# Computational notebook: nanobody mutations against an anti-sigma F factor antagonist

The target is the anti-sigma F factor antagonist from Clostridiaceae, a protein of the switch that controls the sporulation factor sigma F. The binder is a nanobody of 115 residues. Both chains are numbered sequentially, so nanobody positions do not follow an antibody numbering scheme.

Target sequence: MRLNLKTINKTLVITVFGDIDHHSSDEMRERIDRFIDNHSIRNIIFDFTNVNFMDSAGIGVIIGRYRKVSDMDGKVAIVNSRLHVKKLLEISGVHKIVGMYEEMDTAITEM

Starting binder sequence: QVQLVESGGGLVQAGGSLRLSCAASGFTDDIVVIYWYRQAPGKEREWVAAIITLLGSTEYADSVKGRFTISRDNAKNTVYLQMNSLKPEDTAVYYCYVRTPRAYWGQGTQVTVSA

Co-folded model of the target and the binder:
Amino acid sequence: MRLNLKTINKTLVITVFGDIDHHSSDEMRERIDRFIDNHSIRNIIFDFTNVNFMDSAGIGVIIGRYRKVSDMDGKVAIVNSRLHVKKLLEISGVHKIVGMYEEMDTAITEM
Amino acid sequence: QVQLVESGGGLVQAGGSLRLSCAASGFTDDIVVIYWYRQAPGKEREWVAAIITLLGSTEYADSVKGRFTISRDNAKNTVYLQMNSLKPEDTAVYYCYVRTPRAYWGQGTQVTVSA
């Protein structure tokens, strides 16, 4: 699993390459939180274009970061999730509190 | 109307256990996430644990992993926080926080852990 972290204004764009599971989740949490602590971040976009698999550990990562930005009235969005990941988000109910978009430009506009 | 009723707080000696409850009622929207937060005197409110209602997935702050367990009784819309191996630094007011598309806070229950 590999992460790319960049900002667009006060929005952190997190591009994930590979699988999101218990092995990779701890690294994701640590790196994302350190980036947020060192930057002025209000909103988060998870770019899942290159994510083939995600288990419930991935839901935890999303919810934990949702919590952090909600303290600042920020939003979370997910872009380009594959069908399996979309189903996991729906089963969890998370799709009701984060945005889900097919394109990055749409997600950025909604922030 | 919407009610969140926390209970189970109290005074306990270090090393002891408490079980907190959060009873949720009056909600018209589906509850997505239930959180526990706490606030110690002179400190900012900090997150403790979360449970995703439909999936049952849980998440914990590092400071409580292995000691606290969040669980849910789906039939009663009640969430529990089992707190074991309590330390004086766990002393705080504990709040239930319910997330539908909207956000709702309980009024809190005091937990005091004596040395």

Structures and outcomes here are computed: a structure prediction model's interface score, not a laboratory assay, decides how each mutation is judged.

The modelled site is mostly helical. Target I59, I63 and I97 offer greasy surface, S92 and G93 a small, more polar patch, and R29, R65, R67 and K96 positive charge, with Y66 among them. In the starting pose, binder CDR1 covers I63, R67 and the stretch from G93 to I97. CDR2 lies over I59, I63 and S92, with E59 reaching R29, and CDR3 contributes R99 beside Y66. Each trial changes the parent sequence, meaning the best design so far.

## Trial 1: I52F

I52 sits in CDR2, where its aliphatic side chain touches target I59, I63 and S92. The mutation replaces it with a larger, aromatic phenylalanine.

In the model, I52F renders the binder less sticky toward the target, and the parent sequence stays unchanged. F52 has no reliably placed position, so its contacts cannot be read. The extra bulk probably fits poorly between the two isoleucines.

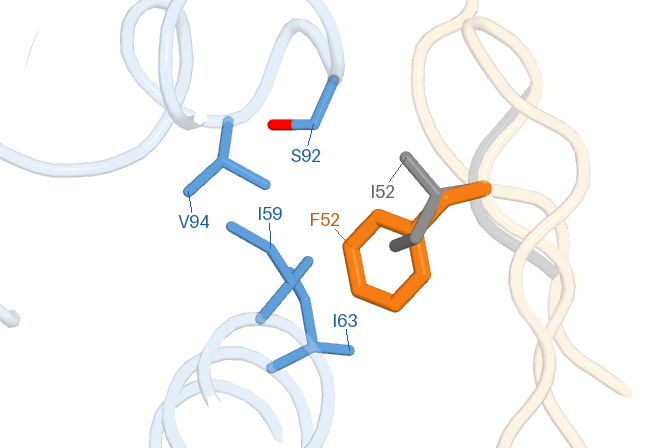
Binder I52F, old side chain gray and new one orange, laid onto the earlier pose with target I59, I63, S92 and V94 in blue. In every panel, a dashed line is a polar contact in that particular model; the text goes by what most predictions agree on, which may be fewer bonds.

## Trial 2: R99M

R99, in CDR3, hydrogen-bonds to target Y66 and also rests against Y66 and I97. Methionine keeps some length but is uncharged and cannot replace that hydrogen bond.

Swapped into the parent sequence, R99M is predicted to impair binding, so R99 stays. The model does not settle where M99 goes. Losing the polar partner for Y66 is a likely reason.

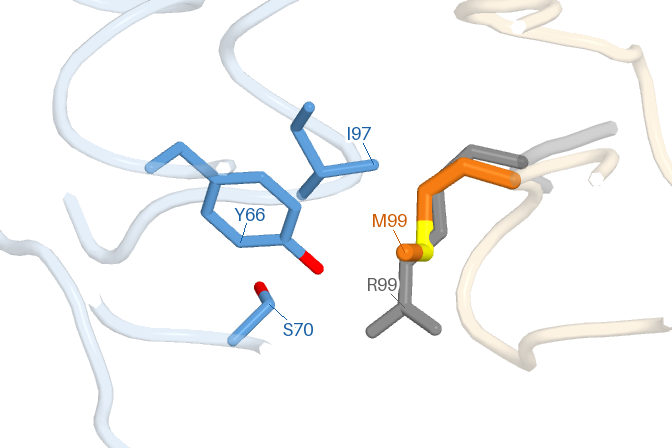
Binder R99M with target Y66, S70 and I97.

## Trial 3: Y35S

Y35 belongs to CDR1 and lays its aromatic ring against target I63 and R67. Serine is small and polar, with no ring.

Y35S is likely a setback, and the parent sequence keeps Y35. The pose of S35 is uncertain, but a side chain this small can hardly cover the same surface, which probably explains the prediction.

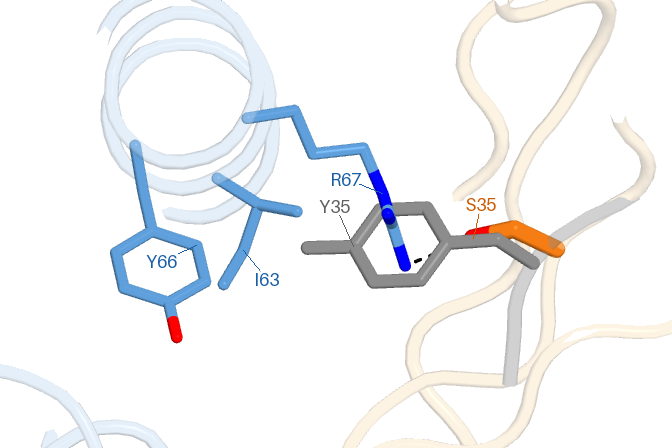
Binder Y35S with target I63, Y66 and R67.

## Trial 4: R99S

The mutation returns to R99 and its hydrogen bond to target Y66. Serine can still form hydrogen bonds, but it is much shorter and carries no charge.

Carrying R99S, the modelled complex appears less stable than the parent, which is retained. S99 is not placed with confidence. Its short reach may leave Y66 without a partner; polarity alone does not seem to be enough here.

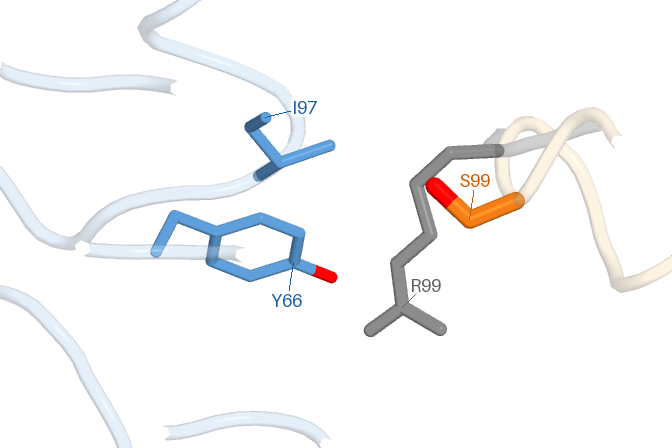
Binder R99S with target Y66 and I97.

## Trial 5: Y35F

Y35 still covers target I63 and R67. Phenylalanine keeps the ring and removes only the hydroxyl.

Y35F seems to enhance predicted affinity, and F35 enters the parent sequence. The new side chain touches the same two residues, I63 and R67. The contact list shows no hydrogen bond from the old hydroxyl, so a less polar ring may simply suit this greasy spot better.

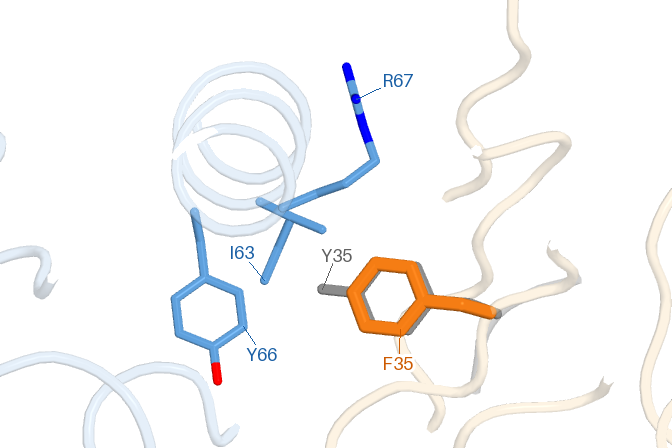
Binder Y35F with target I63, Y66 and R67.

## Trial 6: I52V

In the current parent, I52 touches target I59 and I63. Valine is also branched and aliphatic, but one carbon smaller.

In silico, I52V should raise affinity for the target, and V52 is carried forward. It keeps both isoleucine contacts. Elsewhere, binder S57 now meets I59, while E59 reaches G64 and forms a salt bridge with R65. The smaller side chain may let neighboring CDR2 residues settle closer.

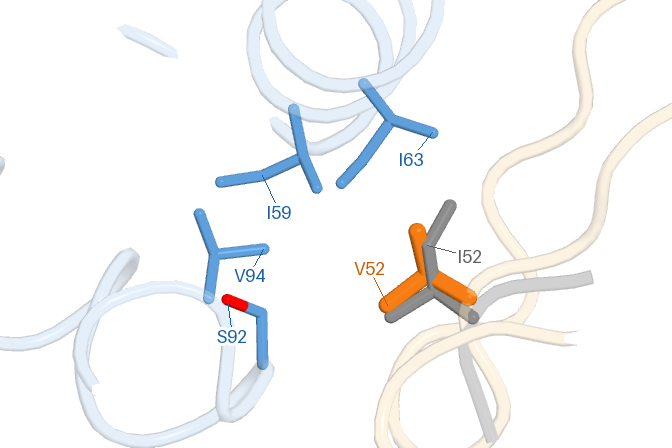
Binder I52V with target I59, I63, S92 and V94.

## Trial 7: V33Y

V33, in CDR1, makes only marginal contact with target I63 and I97. Tyrosine brings a large ring and a hydroxyl to the same position.

In the model, V33Y renders the binder far less sticky toward the target, and V33 remains. Y33 has no dependable pose. There is probably too little room for so large a side chain.

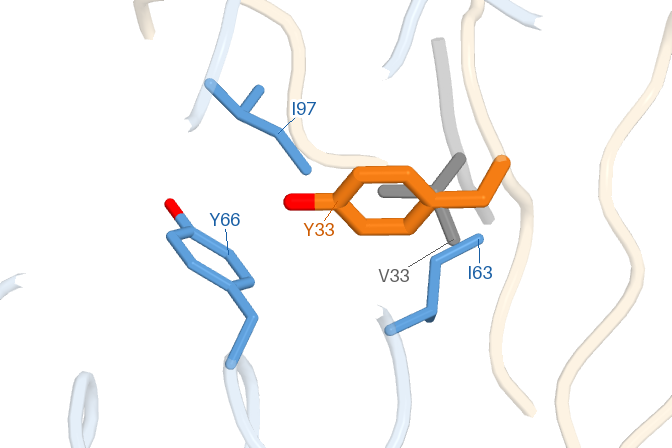
Binder V33Y with target I63, Y66 and I97.

## Trial 8: V52Y

V52 now holds the CDR2 position against target I59 and I63. The mutation introduces tyrosine, which is much bigger and partly polar.

Swapped into the parent sequence, V52Y is predicted to impair binding badly, so V52 stays. The model cannot fix Y52 in place. As with phenylalanine at this position, size is the likely problem.

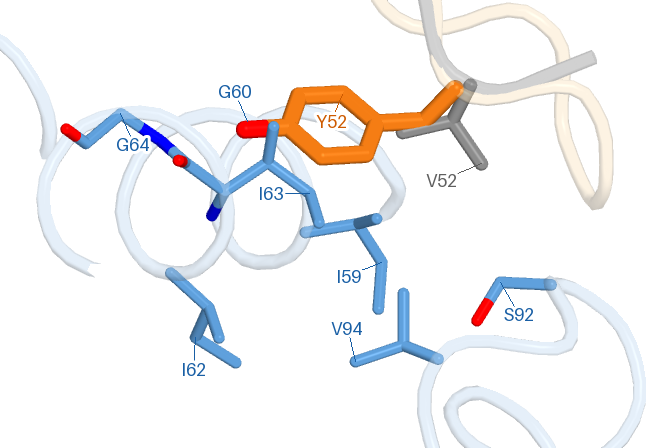
Binder V52Y laid onto the earlier pose, with target I59, G60, I62, I63, G64, S92 and V94.

## Trial 9: A50K

A50, at the CDR2 end nearest the framework, only grazes target I63. Lysine is long and positively charged.

A50K is likely a large setback, and the parent sequence is unchanged. K50 is left without a trustworthy position. A positive charge near greasy I63, with target R65 also in the neighborhood, is probably unwelcome.

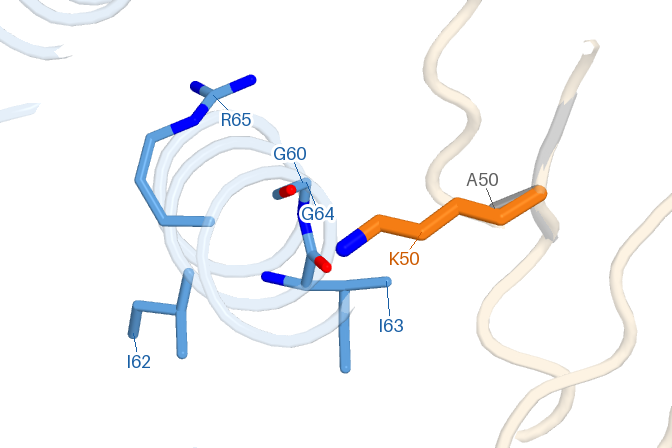
Binder A50K laid onto the earlier pose, with target G60, I62, I63, G64 and R65.

## Trial 10: F35V

F35 now touches target I63, Y66 and R67. Valine remains greasy but gives up the ring and much of the size.

Carrying F35V, the modelled complex appears much less stable than the parent, which keeps F35. V35 is not confidently placed. Greasiness alone seems insufficient, and the lost aromatic surface is the likely cause.

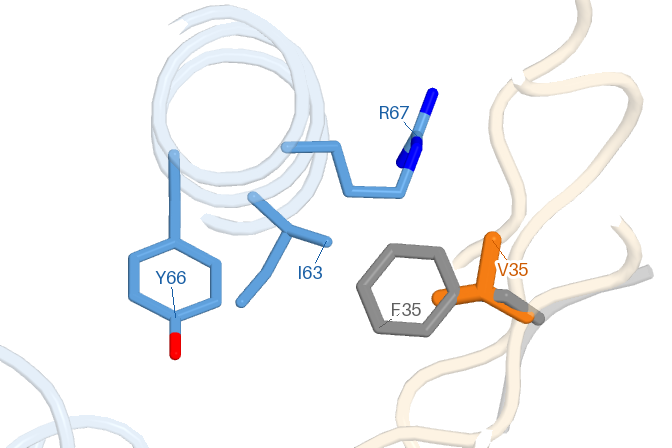
Binder F35V with target I63, Y66 and R67.

## Trial 11: V32Q

V32, in CDR1, lies against target G93, V94, K96 and I97. Glutamine is longer and polar, though uncharged.

V32Q seems to diminish predicted affinity sharply, and V32 is retained. Q32 has no clear pose. Putting a polar amide where valine met V94 and I97 probably costs greasy contact.

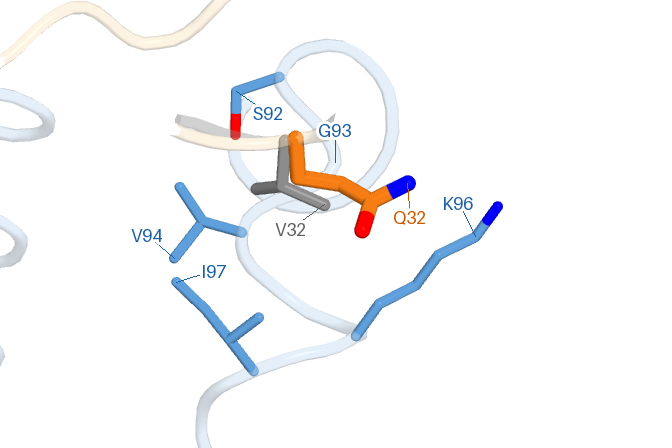
Binder V32Q with target S92, G93, V94, K96 and I97.

## Trial 12: F35I

F35 is tested again at its contacts with target I63, Y66 and R67. Isoleucine is larger than valine but still has no ring.

In silico, F35I should lower affinity for the target by a wide margin, so F35 stays. The placement of I35 is unresolved. The result fits an inferred need for an aromatic side chain here, not merely a greasy one.

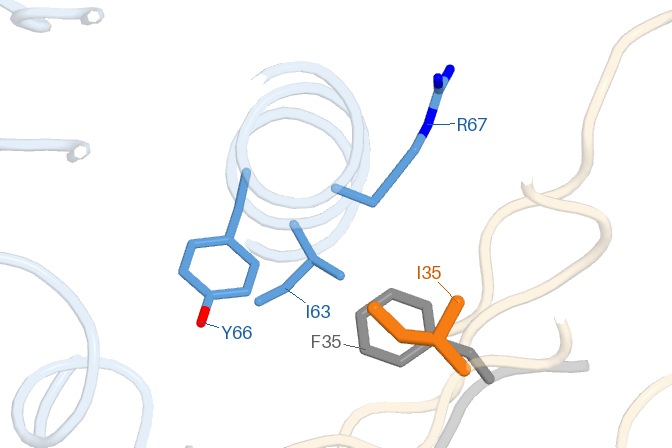
Binder F35I with target I63, Y66 and R67.

## Trial 13: V33F

V33 has only slight contact with target I63 and I97. Phenylalanine supplies a large ring without tyrosine's hydroxyl.

In the model, V33F renders the binder less sticky toward the target, and V33 is kept. Yet F33 is placed, touching I63, Y66 and I97, and binder R99 gains contact with I97. Binder E59 loses a hydrogen bond to the backbone of V61. The added bulk may disturb the interface more than its contacts repay.

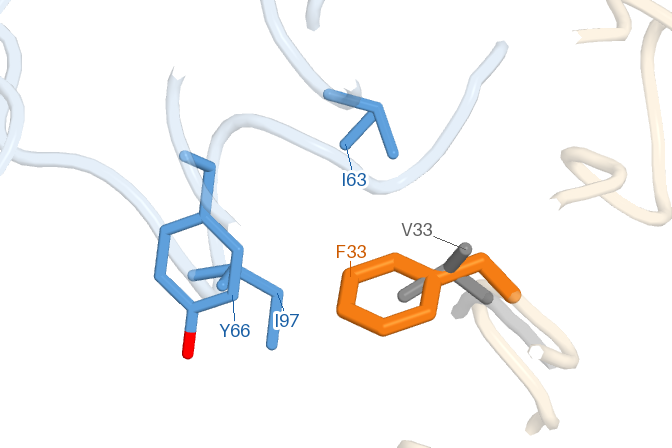
Binder V33F with target I63, Y66 and I97.

## Trial 14: I34V

I34 is a CDR1 residue with no steady target contact. Valine trims it slightly while keeping its greasy, branched character.

Swapped into the parent sequence, I34V is predicted to boost binding, and V34 is carried forward. It still makes no steady contact, and the salt bridge between binder D30 and target K96 disappears. The contacts do not explain the gain.

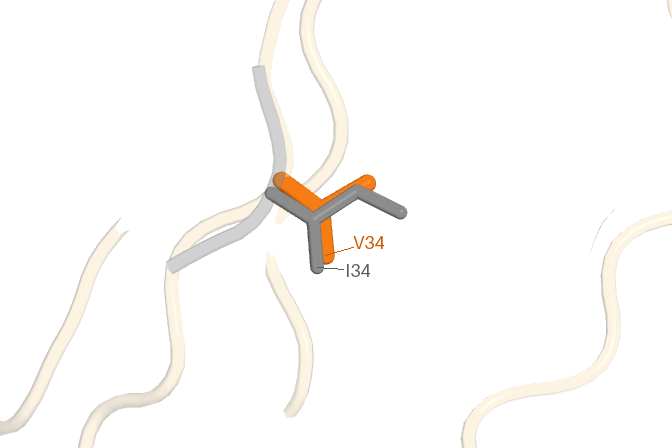
Binder I34V, with no target residue close enough to be drawn.

## Trial 15: L54S

L54, in CDR2, rests on target S92. Serine is smaller and exchanges a greasy side chain for a hydroxyl.

L54S is likely an improvement, and S54 joins the parent sequence. Its side chain hydrogen-bonds to the backbone of I91 and S92 while still touching S92. Binder V33 also gains contact with I63. A small polar group plausibly suits this patch better than leucine.

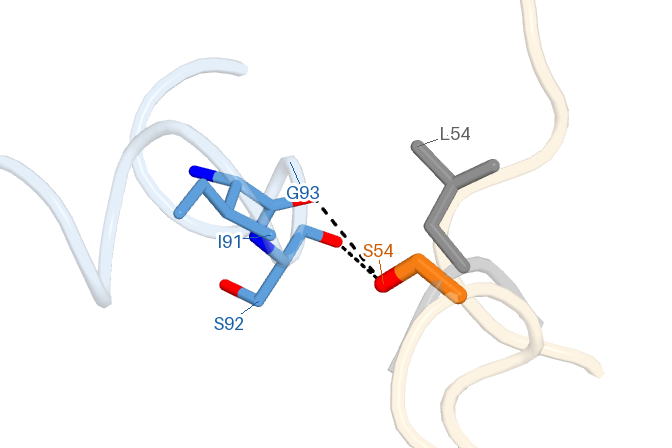
Binder L54S with target I91, S92 and G93.

## Trial 16: L55E

L55, the next CDR2 residue, covers target S56, I59, L88 and S92. Glutamate replaces its greasy side chain with a negatively charged one.

Carrying L55E, the modelled complex appears far less stable than the parent, so L55 stays. E55 keeps only I59 and S92. Binder D30 regains its salt bridge with K96, but V33 loses I63 and E59 loses its salt bridge with R65. A charge probably fits poorly beside I59 and L88.

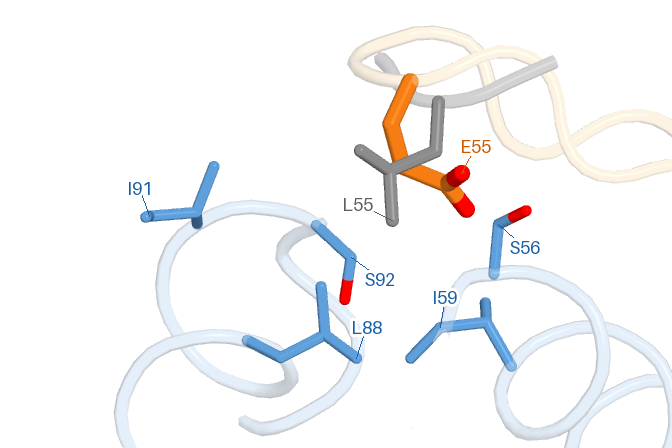
Binder L55E with target S56, I59, L88, I91 and S92.

## Trial 17: S57Y

S57, also in CDR2, uses its side chain to hydrogen-bond to the backbone of target S56, and it touches I59. Tyrosine retains a hydroxyl but adds a large ring.

S57Y seems to diminish predicted affinity severely, and S57 is retained. Y57 touches S56, A57 and G60, but the hydrogen bond is gone. Although D30 regains K96, binder F35 loses Y66, Y37 its hydrogen bond to D71, and V52 its contact with I63. The bulk likely disrupts a close fit.

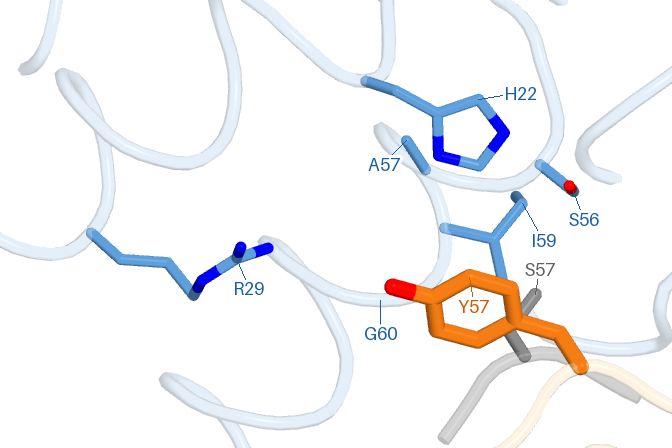
Binder S57Y with target H22, R29, S56, A57, I59 and G60.

## Trial 18: E59A

E59, at the far end of CDR2, forms salt bridges with target R29 and R65 and touches G60 and G64. Alanine removes both the charge and the reach.

In silico, E59A should lower affinity for the target greatly, and E59 remains. A59 only brushes G60. Binder D30 regains K96, but K65 now sits near R29, a like charge. Losing the negative partner for two arginines is the probable reason.

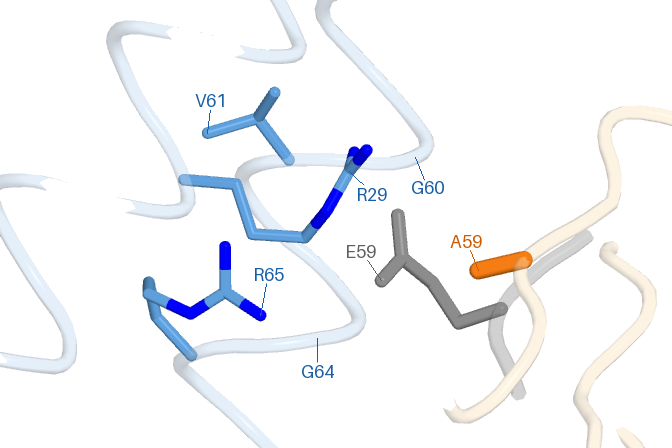
Binder E59A with target R29, G60, V61, G64 and R65.

## The final design

The best design is the start carrying Y35F/I52V/I34V/L54S. It is predicted to bind far better than the start, with a confidently modelled interface.

Final binder sequence: QVQLVESGGGLVQAGGSLRLSCAASGFTDDIVVVFWYRQAPGKEREWVAAIVTSLGSTEYADSVKGRFTISRDNAKNTVYLQMNSLKPEDTAVYYCYVRTPRAYWGQGTQVTVSA

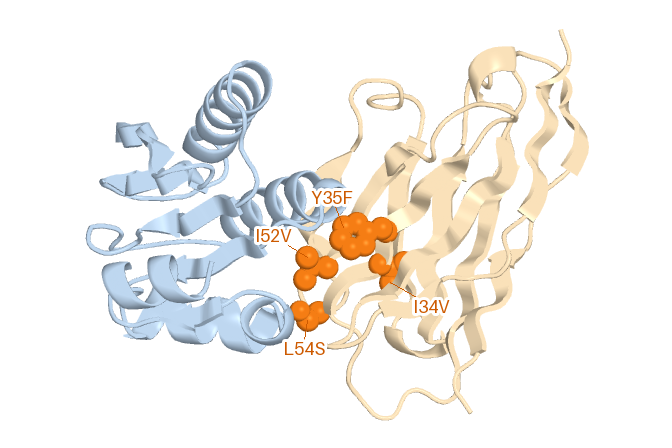
The whole final complex, target pale blue and binder pale orange, with side chains that differ from the start as orange spheres.

## What this target wants from a binder

The predictions favor a greasy center with polar and charged contacts around it. Position 35 wants a flat aromatic side chain against target I63, Y66 and R67: phenylalanine outranks tyrosine, while serine, valine and isoleucine all fall short. Position 52 favors compact, branched valine against I59 and I63, and both aromatic replacements do poorly. Position 33 also favors valine over large rings, even when a ring gains contacts.

Valine at 32 and leucine at 55 should stay greasy, judging by one polar and one acidic replacement. Around target S92, small serine at 54 is preferred to leucine. Serine at 57 likewise looks better than tyrosine beside S56.

Charge matters at the edges. E59 answers R29 and R65, and R99 pairs with Y66 in a way neither methionine nor serine replaces. Lysine at 50 is best avoided. The D30 salt bridge with K96 looks dispensable, since it returns in three variants that all rank far lower. Valine at 34 helps for reasons the contacts leave open.